Side-chain swaps in a minibinder against bL21

The target is the bacterial large ribosomal subunit protein bL21.

Target sequence: MYAVVKTGGKQYKVAVGEKIKVEQIAADVGQEVVIDQVLAVGNGADLTVGAPLVSGASVKATVVAHGRHDKVRIFKMRRRKHYQKHGGHRQNFTELSITGITA

Starting binder sequence: QPSSISEARIRRIARELVANARGFGVTSEEDIVRRVRELFRWYIEMSAPSLSPAERARYIRRAEELARRMLQ

This is the structural model for those sequences.
């Protein structure tokens, strides 16, 4: 059984035991979070598609880490170069371990 | 498990995925078809894992075609 969820403006296919990295969530490592924007639930050959959300569906996950993605090299042509800049385009993420799917 | 997916099932899922995209406010045909392709690919991979890459591509392409017709 799997679900397609939306969080942080992105969509993820998830199943119990998987980990995903999502936009940072204000929750401590070890806390349980619930994702209630479930777009679809798949079970074998059956697919339940939400209109637009699957009513009564949710995904439970545990926060396993917070971090920042590796920086994508954004350069173009050397622009003001000589000095290396401080702010990067790193995005903070929260890693979740999927612990349950309720549908 | 299943090694094929019926045309009727492809059409039903494509119709539901188009409606889902519209329910989230997606209006561009290109964006709706892209969402249908992505979600249908996940469905195929999870529900018919024994299909070859070529077979999967054919089913995915069929779902895209049906989605485009529904948007006309």
């Amino acid at each position: 059984m799997y679900a397609v969820v939306k969080t942080g403006g992105k969509q993820y296919k998830v199943a119990v035991g998987e980990k995903i990295k999502v936009e940072q969530i204000a929750a401590d490592v070890g806390q349980e979070v619930v994702i209630d924007q479930v777009l679809a639930v798949g079970n074998g050959a059956d697919l339940t598609v939400g209109a637009p959300l699957v009513s009564g569906a949710s995904v439970k996950a545990t926060v396993v880490a917070h971090g920042r993605h590796d920086k994508v090299r954004i350069f173009k042509m050397r622009r003001r170069k000589h000095y290396q800049k401080h702010g990067g385009h790193r995005q903070n993420f929260t890693e979740l371990s999927i612990t349950g799917i309720t549908a | 498990q299943p090694s094929s997916i019926s045309e009727a099932r492809i059409r039903r899922i494509a119709r539901e995925l188009v409606a889902n995209a519209r329910g989230f406010g997606v209006t561009s045909e290109e964006d709706i078809v892209r969402r249908v392709r992505e979600l249908f690919r996940w469905y195929i991979e999870m529900s018919a894992p024994s299909l070859s890459p070529a077979e999967r591509a054919r089913y995915i392409r069929r779902a895209e075609e049906l989605a485009r017709r529904m948007l006309q």

All structures and effects described here come from computation, not from experiment.

(1) Do F24I, Y43M and M46W together reduce the binder's predicted affinity? Result: Yes, it seems to fall far below that of the starting design, which is the reference until a variant beats it. In the reference, binder Phe24 rests on target Leu39, Pro52 and Leu53. Binder Tyr43 hydrogen-bonds to the backbone of target Ala45 and touches target Leu47, while binder Met46 lies against target Tyr2 and Lys13. The variant cannot be placed reliably, and no single swap can be blamed.

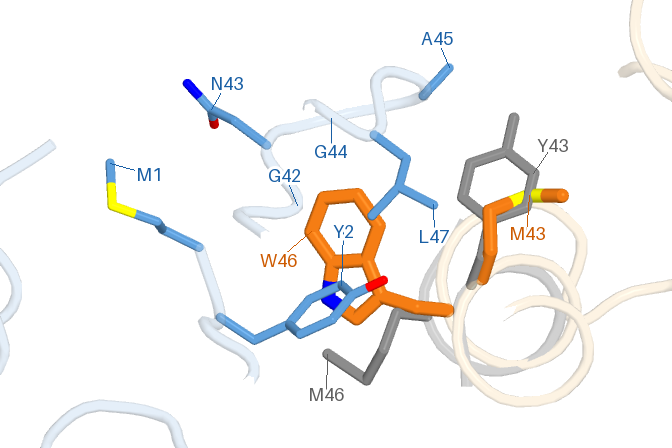
M46W and Y43M near target Tyr2, Ala45 and Leu47, with old side chains gray, new ones orange and target residues blue. In every panel, a dashed line is a polar contact in that particular model; the text follows the consensus of the predictions, so the two can differ.

(2) What's the binding verdict on N20V, F24W and S47N? Result: Unfavorable, with much weaker predicted binding. Binder Asn20 normally hydrogen-bonds to the backbone of target Gly50 and Pro52, whereas binder Ser47 only grazes target Gly44 and Ala45. Valine's side chain cannot form hydrogen bonds, which may contribute, but there is no dependable model of this complex.

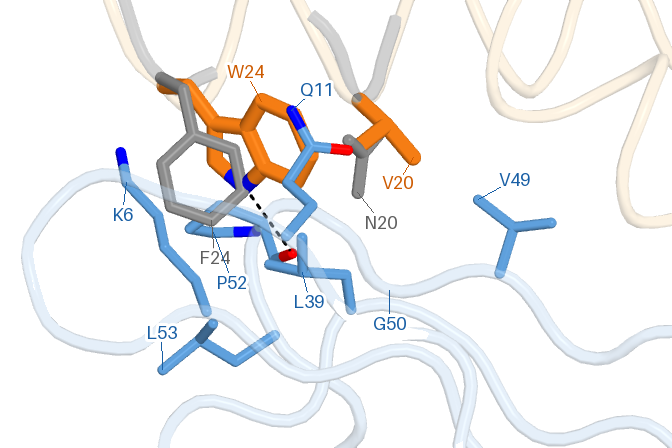
F24W and N20V near target Leu39, Gly50 and Pro52.

(3) Keep, cut or indifferent: what's the call on R9G? Result: Cut; predicted binding worsens. Arg9, in the binder's first helix, hydrogen-bonds to the backbone of target Ala45. Glycine removes that side chain and may loosen the helix, though the variant's placement is uncertain.

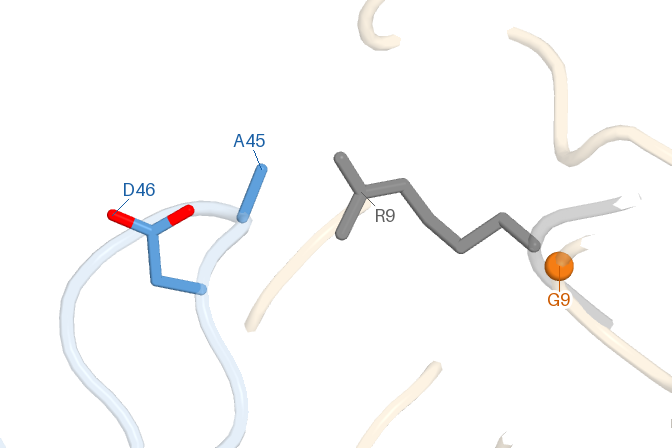
R9G beside target Ala45 and Asp46.

(4) Is the E16T variant predicted to be a stronger binder than the reference, or a weaker one? Result: A far weaker one. Binder Glu16 leans on target Val49, and the variant finds no convincing fit. Threonine branches close to the backbone, which plausibly suits this helical position poorly.

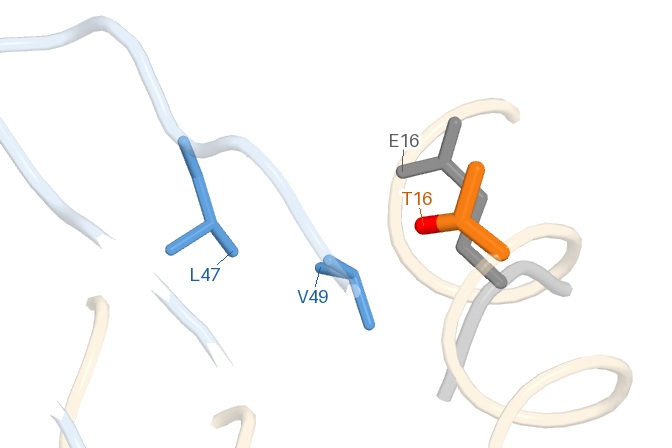
E16T beside target Leu47 and Val49.

(5) Do R9A, E38D and L39K improve recognition of the target? Result: No, predicted recognition worsens greatly. In the reference, binder Leu39 sits against target Val4, and binder Glu38 brushes target Gln11. Lysine would bring charge to a nonpolar contact, but with three swaps and no trustworthy placement, the cause stays open.

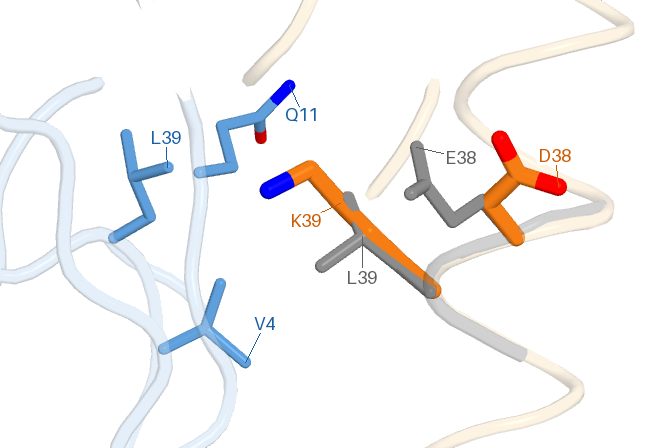
L39K and E38D, laid onto the reference's pose, near target Val4, Gln11 and Leu39.

(6) Do L17F, N20H and F24N reduce predicted affinity? Result: Yes, it seems to drop steeply. All three original residues belong to the binder's first helix and meet the target between Val49 and Leu53. The new rings may crowd that stretch while asparagine offers less nonpolar surface, but the modelled complex is too uncertain to tell.

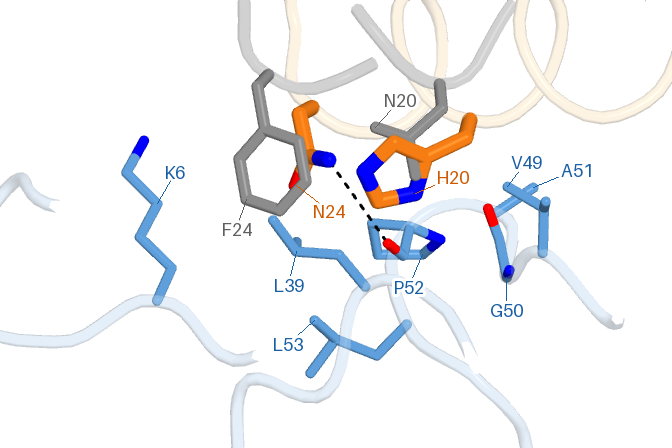
N20H and F24N near target Val49, Gly50, Pro52 and Leu53.

(7) What's the binding verdict on N20Q? Result: Favorable, with much stronger predicted binding, and this variant becomes the reference. Binder Gln20 keeps the hydrogen bonds to the backbone of target Gly50 and Pro52 and adds one to that of target Leu39. Its extra methylene probably gives the amide the necessary reach. Elsewhere, binder Arg12 and Ile13 gain contacts with target Leu47, and binder Arg35 bonds to target Gln11, although binder Phe24 leaves target Leu53.

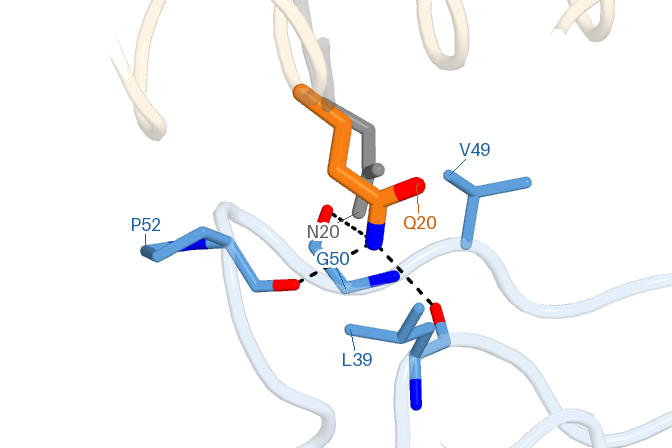
N20Q among target Leu39, Val49, Gly50 and Pro52.

(8) Is R9N a keep, a cut or indifferent? Result: Indifferent; predicted binding is flat, and the reference retains Arg9. The shorter asparagine loses the hydrogen bond to target Ala45 and hardly reaches it. That bond therefore looks dispensable here, and glycine's earlier cost may reflect helix flexibility or a more fragile reference.

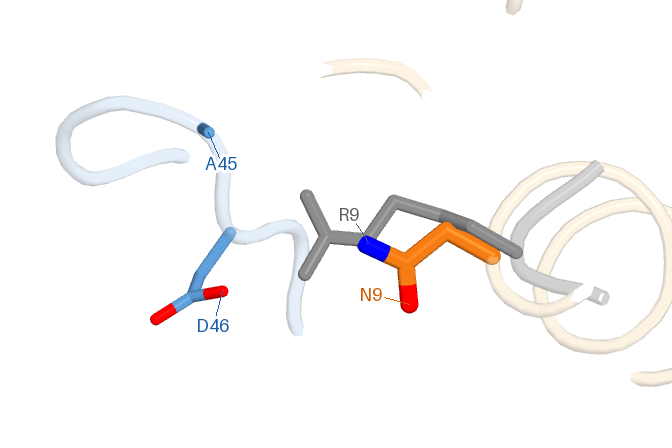
R9N beside target Ala45 and Asp46.

(9) Does F24N make a stronger or a weaker binder? Result: A weaker one, by prediction. The binder's phenylalanine covers target Leu39 and Pro52, whereas asparagine only skims Pro52. A small polar group seems a poor substitute on this nonpolar patch, at least in this reference.

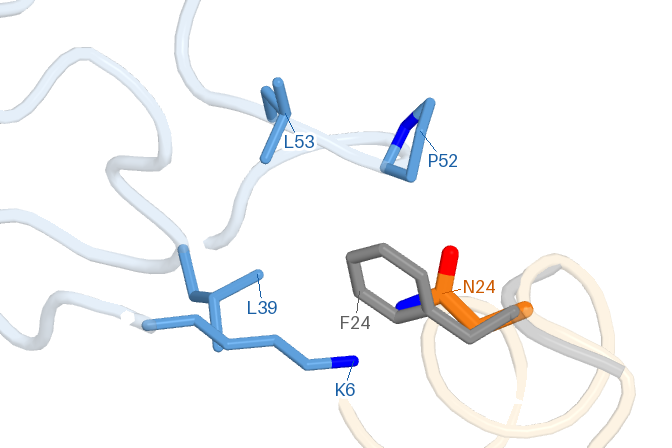
F24N near target Leu39, Pro52 and Leu53.

(10) Does Y43I confer improved recognition? Result: No, modelled recognition worsens sharply. Ile43, in the binder's second helix, still touches target Leu47 but lacks tyrosine's bond to the target's Ala45 backbone. Binder Arg12, Leu17 and Arg35 also lose contacts, while Phe24 and Trp42 gain some. Either the missing ring or the missing hydroxyl could matter, and this swap cannot separate them.

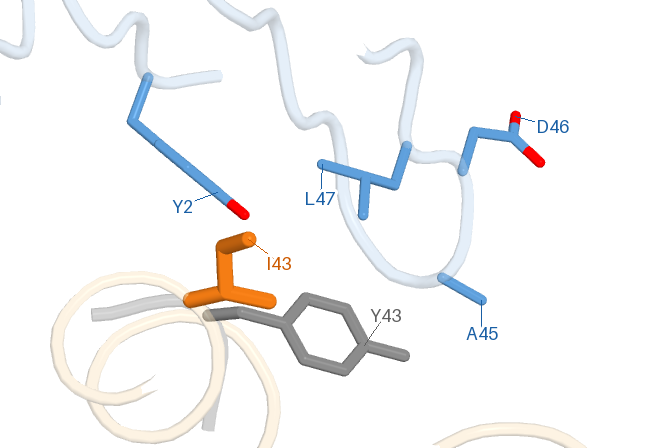
Y43I near target Tyr2, Ala45 and Leu47.

(11) Do W42F, M46Y and S47G lower predicted affinity? Result: Yes, it seems to decrease greatly. Binder Trp42 spans target Val4, Tyr12 and Lys13, but phenylalanine holds only Lys13. Binder Tyr46 keeps target Tyr2 and trades Lys13 for Met1 and Ala15, and binder Gly47 loses serine's bond to the target's Gly44 backbone. Thinner coverage of the target's strands is a plausible cause, though the swaps are not tested separately.

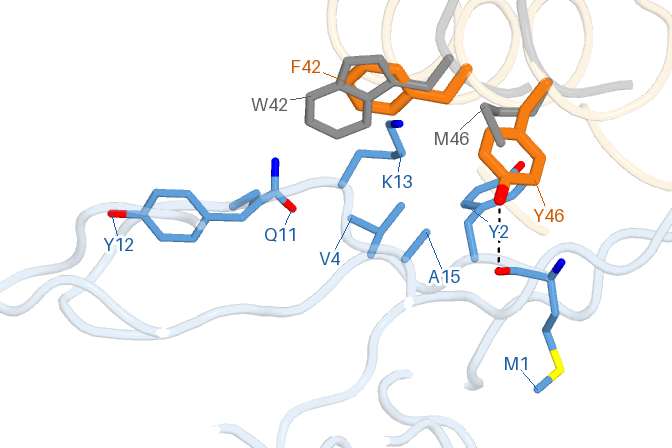
W42F and M46Y near target Met1, Tyr2, Val4, Tyr12 and Lys13.

(12) What's the verdict on E16Q? Result: Indifferent, with no real change in predicted binding, so Glu16 stays. Glutamine lies against target Val49 as glutamate does, suggesting that this contact needs no negative charge.

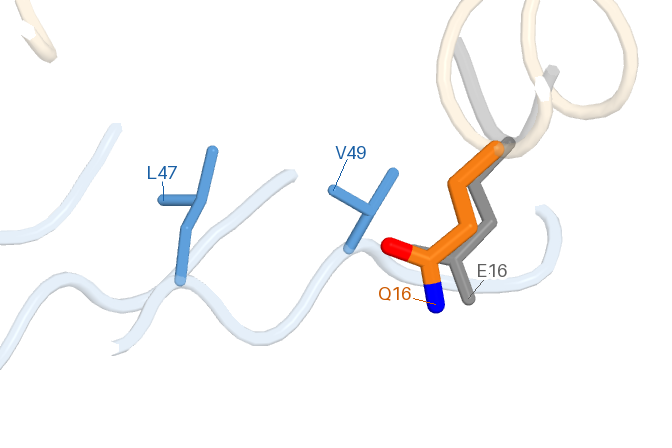
E16Q beside target Leu47 and Val49.

(13) Keep, cut or indifferent: where does L17G fall? Result: Cut; predicted binding worsens severely. Binder Leu17 touches target Val49, while glycine makes no lasting contact. Binder Leu39 picks up Val49, but binder Arg35 loses its hold on target Gln11. Glycine probably leaves a gap and destabilizes the first helix.

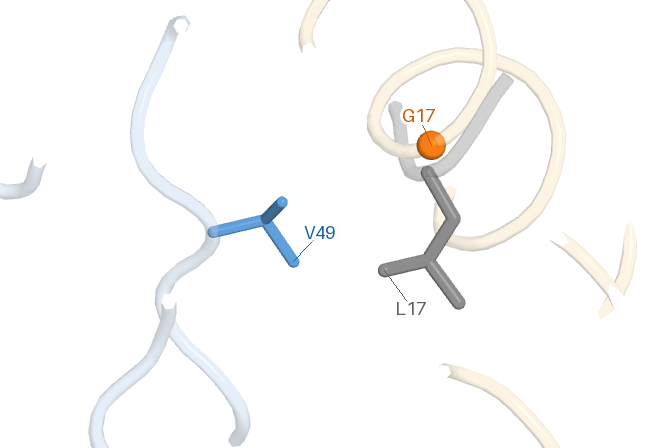
L17G beside target Val49.

(14) Which better describes the R12K variant, a stronger binder or a weaker one? Result: Neither; it is predicted to bind equivalently, and Arg12 stays. Lysine gives up arginine's hydrogen bond to the backbone of target Leu47, so that bond appears to contribute little.

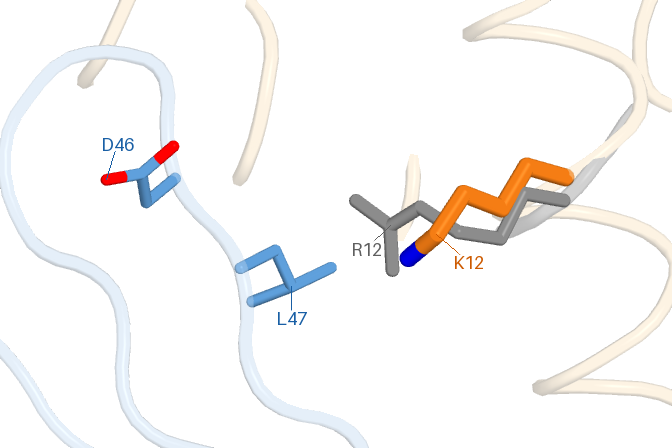
R12K beside target Asp46 and Leu47.

(15) Does E38R improve recognition of the target? Result: Yes, predicted recognition improves, and E38R joins N20Q in the reference. Binder Glu38 has no consistent target contact, and arginine only just reaches target Gln11. The contacts do not explain the gain.

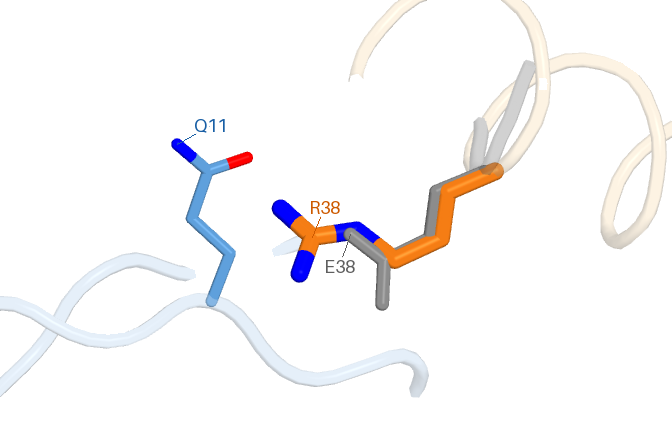
E38R beside target Gln11.

(16) Do R35H, Y43F and S47D reduce predicted affinity? Result: No, it seems to increase, and all three enter the reference. Binder Phe43 gives up the bond to target Ala45 but nestles among target Tyr2, Ala40, Leu47 and Val49. Binder Asp47 hydrogen-bonds to target Tyr2 in place of serine's bond to Gly44, and binder His35 loses arginine's bond to target Gln11. Binder Gln20, Phe24 and Trp42 gain packing, while Arg9, Arg12 and Leu17 lose contacts. No swap earns the credit alone, but comparison with Y43I suggests that the ring matters more than the hydroxyl.

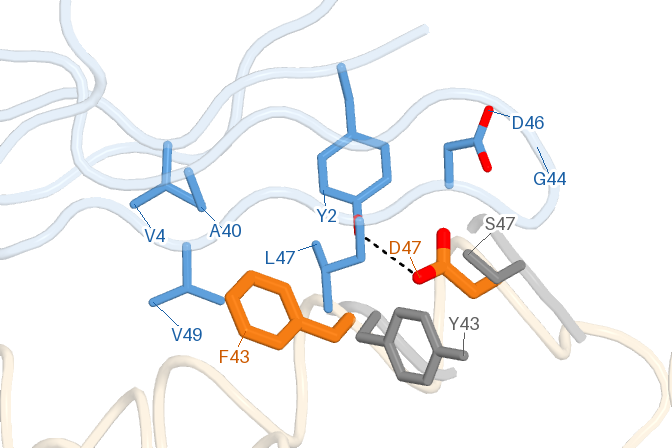
Y43F and S47D near target Tyr2, Ala40, Leu47 and Val49.

(17) What's the binding verdict on F24S? Result: Indifferent; predicted binding hardly changes, and Phe24 stays. Serine gives up the ring's packing against target Leu39, Pro52 and Leu53, merely grazing Pro52. The contacts do not explain why this is tolerated when F24N is not, though the newer reference may depend less on this patch.

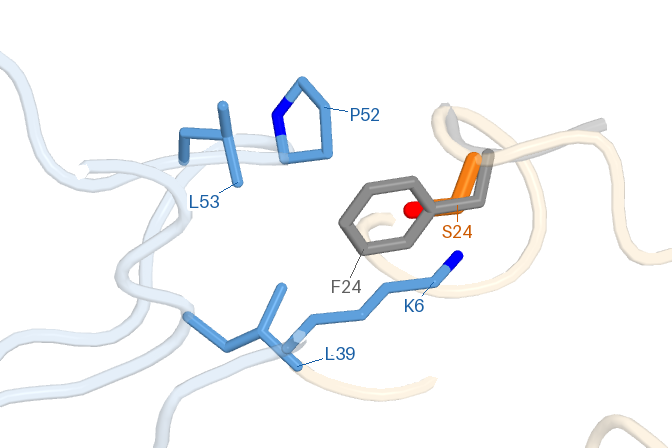
F24S near target Leu39, Pro52 and Leu53.

(18) What's the call on E16L: keep, cut or indifferent? Result: Indifferent; computed binding is flat, and the reference is unchanged. Leucine meets target Val49 as glutamate and glutamine do. All three suit a helix better than threonine, which may explain the pattern, although E16T is tested in an earlier reference.

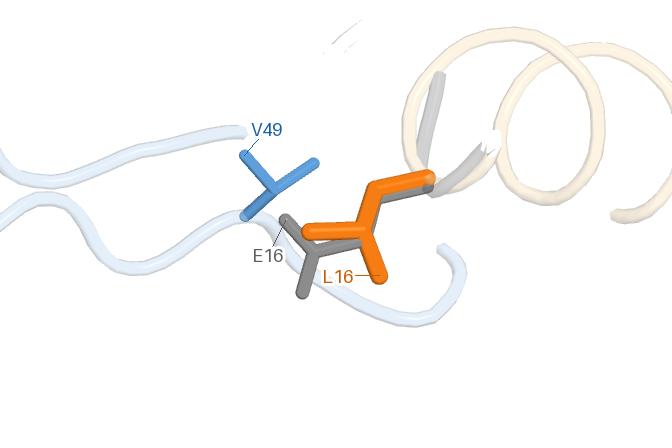
E16L beside target Val49.

(19) Is the M46W variant a stronger or a weaker binder than the reference? Result: A weaker one, as modelled. Tryptophan keeps methionine's contact with target Tyr2 but exchanges target Lys13 for Met1 and Ala15. Binder Phe43 also loses target Tyr2 and Ala40, so the bulky ring may disturb neighboring packing despite some contacts regained by the first helix.

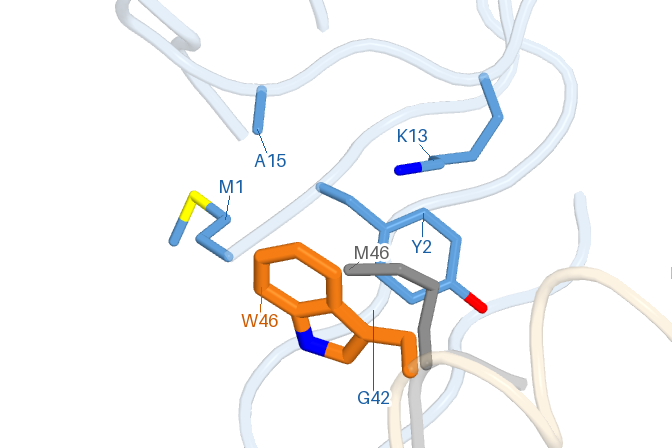
M46W near target Met1, Tyr2, Lys13 and Ala15.

The best design overall is variant 16, carrying N20Q, R35H, E38R, Y43F and S47D. Its interface is confidently modelled, and its predicted binding is far better than that of the starting design.

Final binder sequence: QPSSISEARIRRIARELVAQARGFGVTSEEDIVRHVRRLFRWFIEMDAPSLSPAERARYIRRAEELARRMLQ

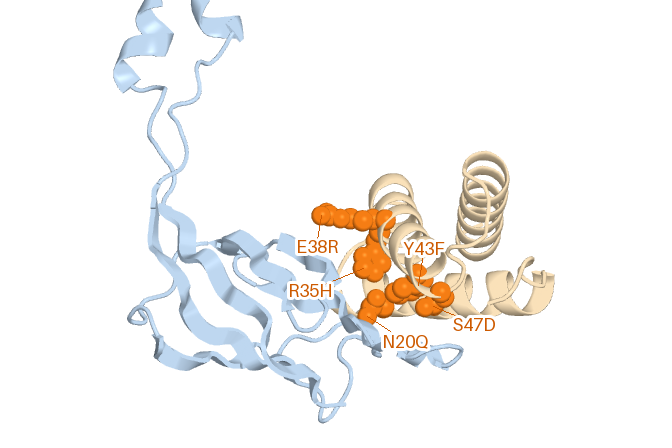
The final complex, with the target pale blue, the binder pale orange and side chains that differ from the start as orange spheres.

On the binder's first helix, the predictions most clearly favor Gln20, whose amide reaches the target backbone at Leu39, Gly50 and Pro52. Binder Ile13 covers target Leu47, and position 16 accepts glutamate, glutamine or leucine against target Val49. Binder Leu17 is worth retaining, perhaps for structural support. Binder Phe24 covers a nonpolar patch, although serine is tolerated in the final design.

On the second helix, they favor Leu39, Trp42, Phe43 and a flexible Met46, which form a nonpolar face against the target's strands. Binder Arg38 hydrogen-bonds to the backbone of target Gln11 in the final model, and binder Asp47 to target Tyr2. The hydrogen bonds from binder Arg9 and Arg12 appear optional. The predictions disfavor glycine at binder positions 9 and 17, threonine at 16, asparagine at 24, isoleucine at 43 and tryptophan at 46.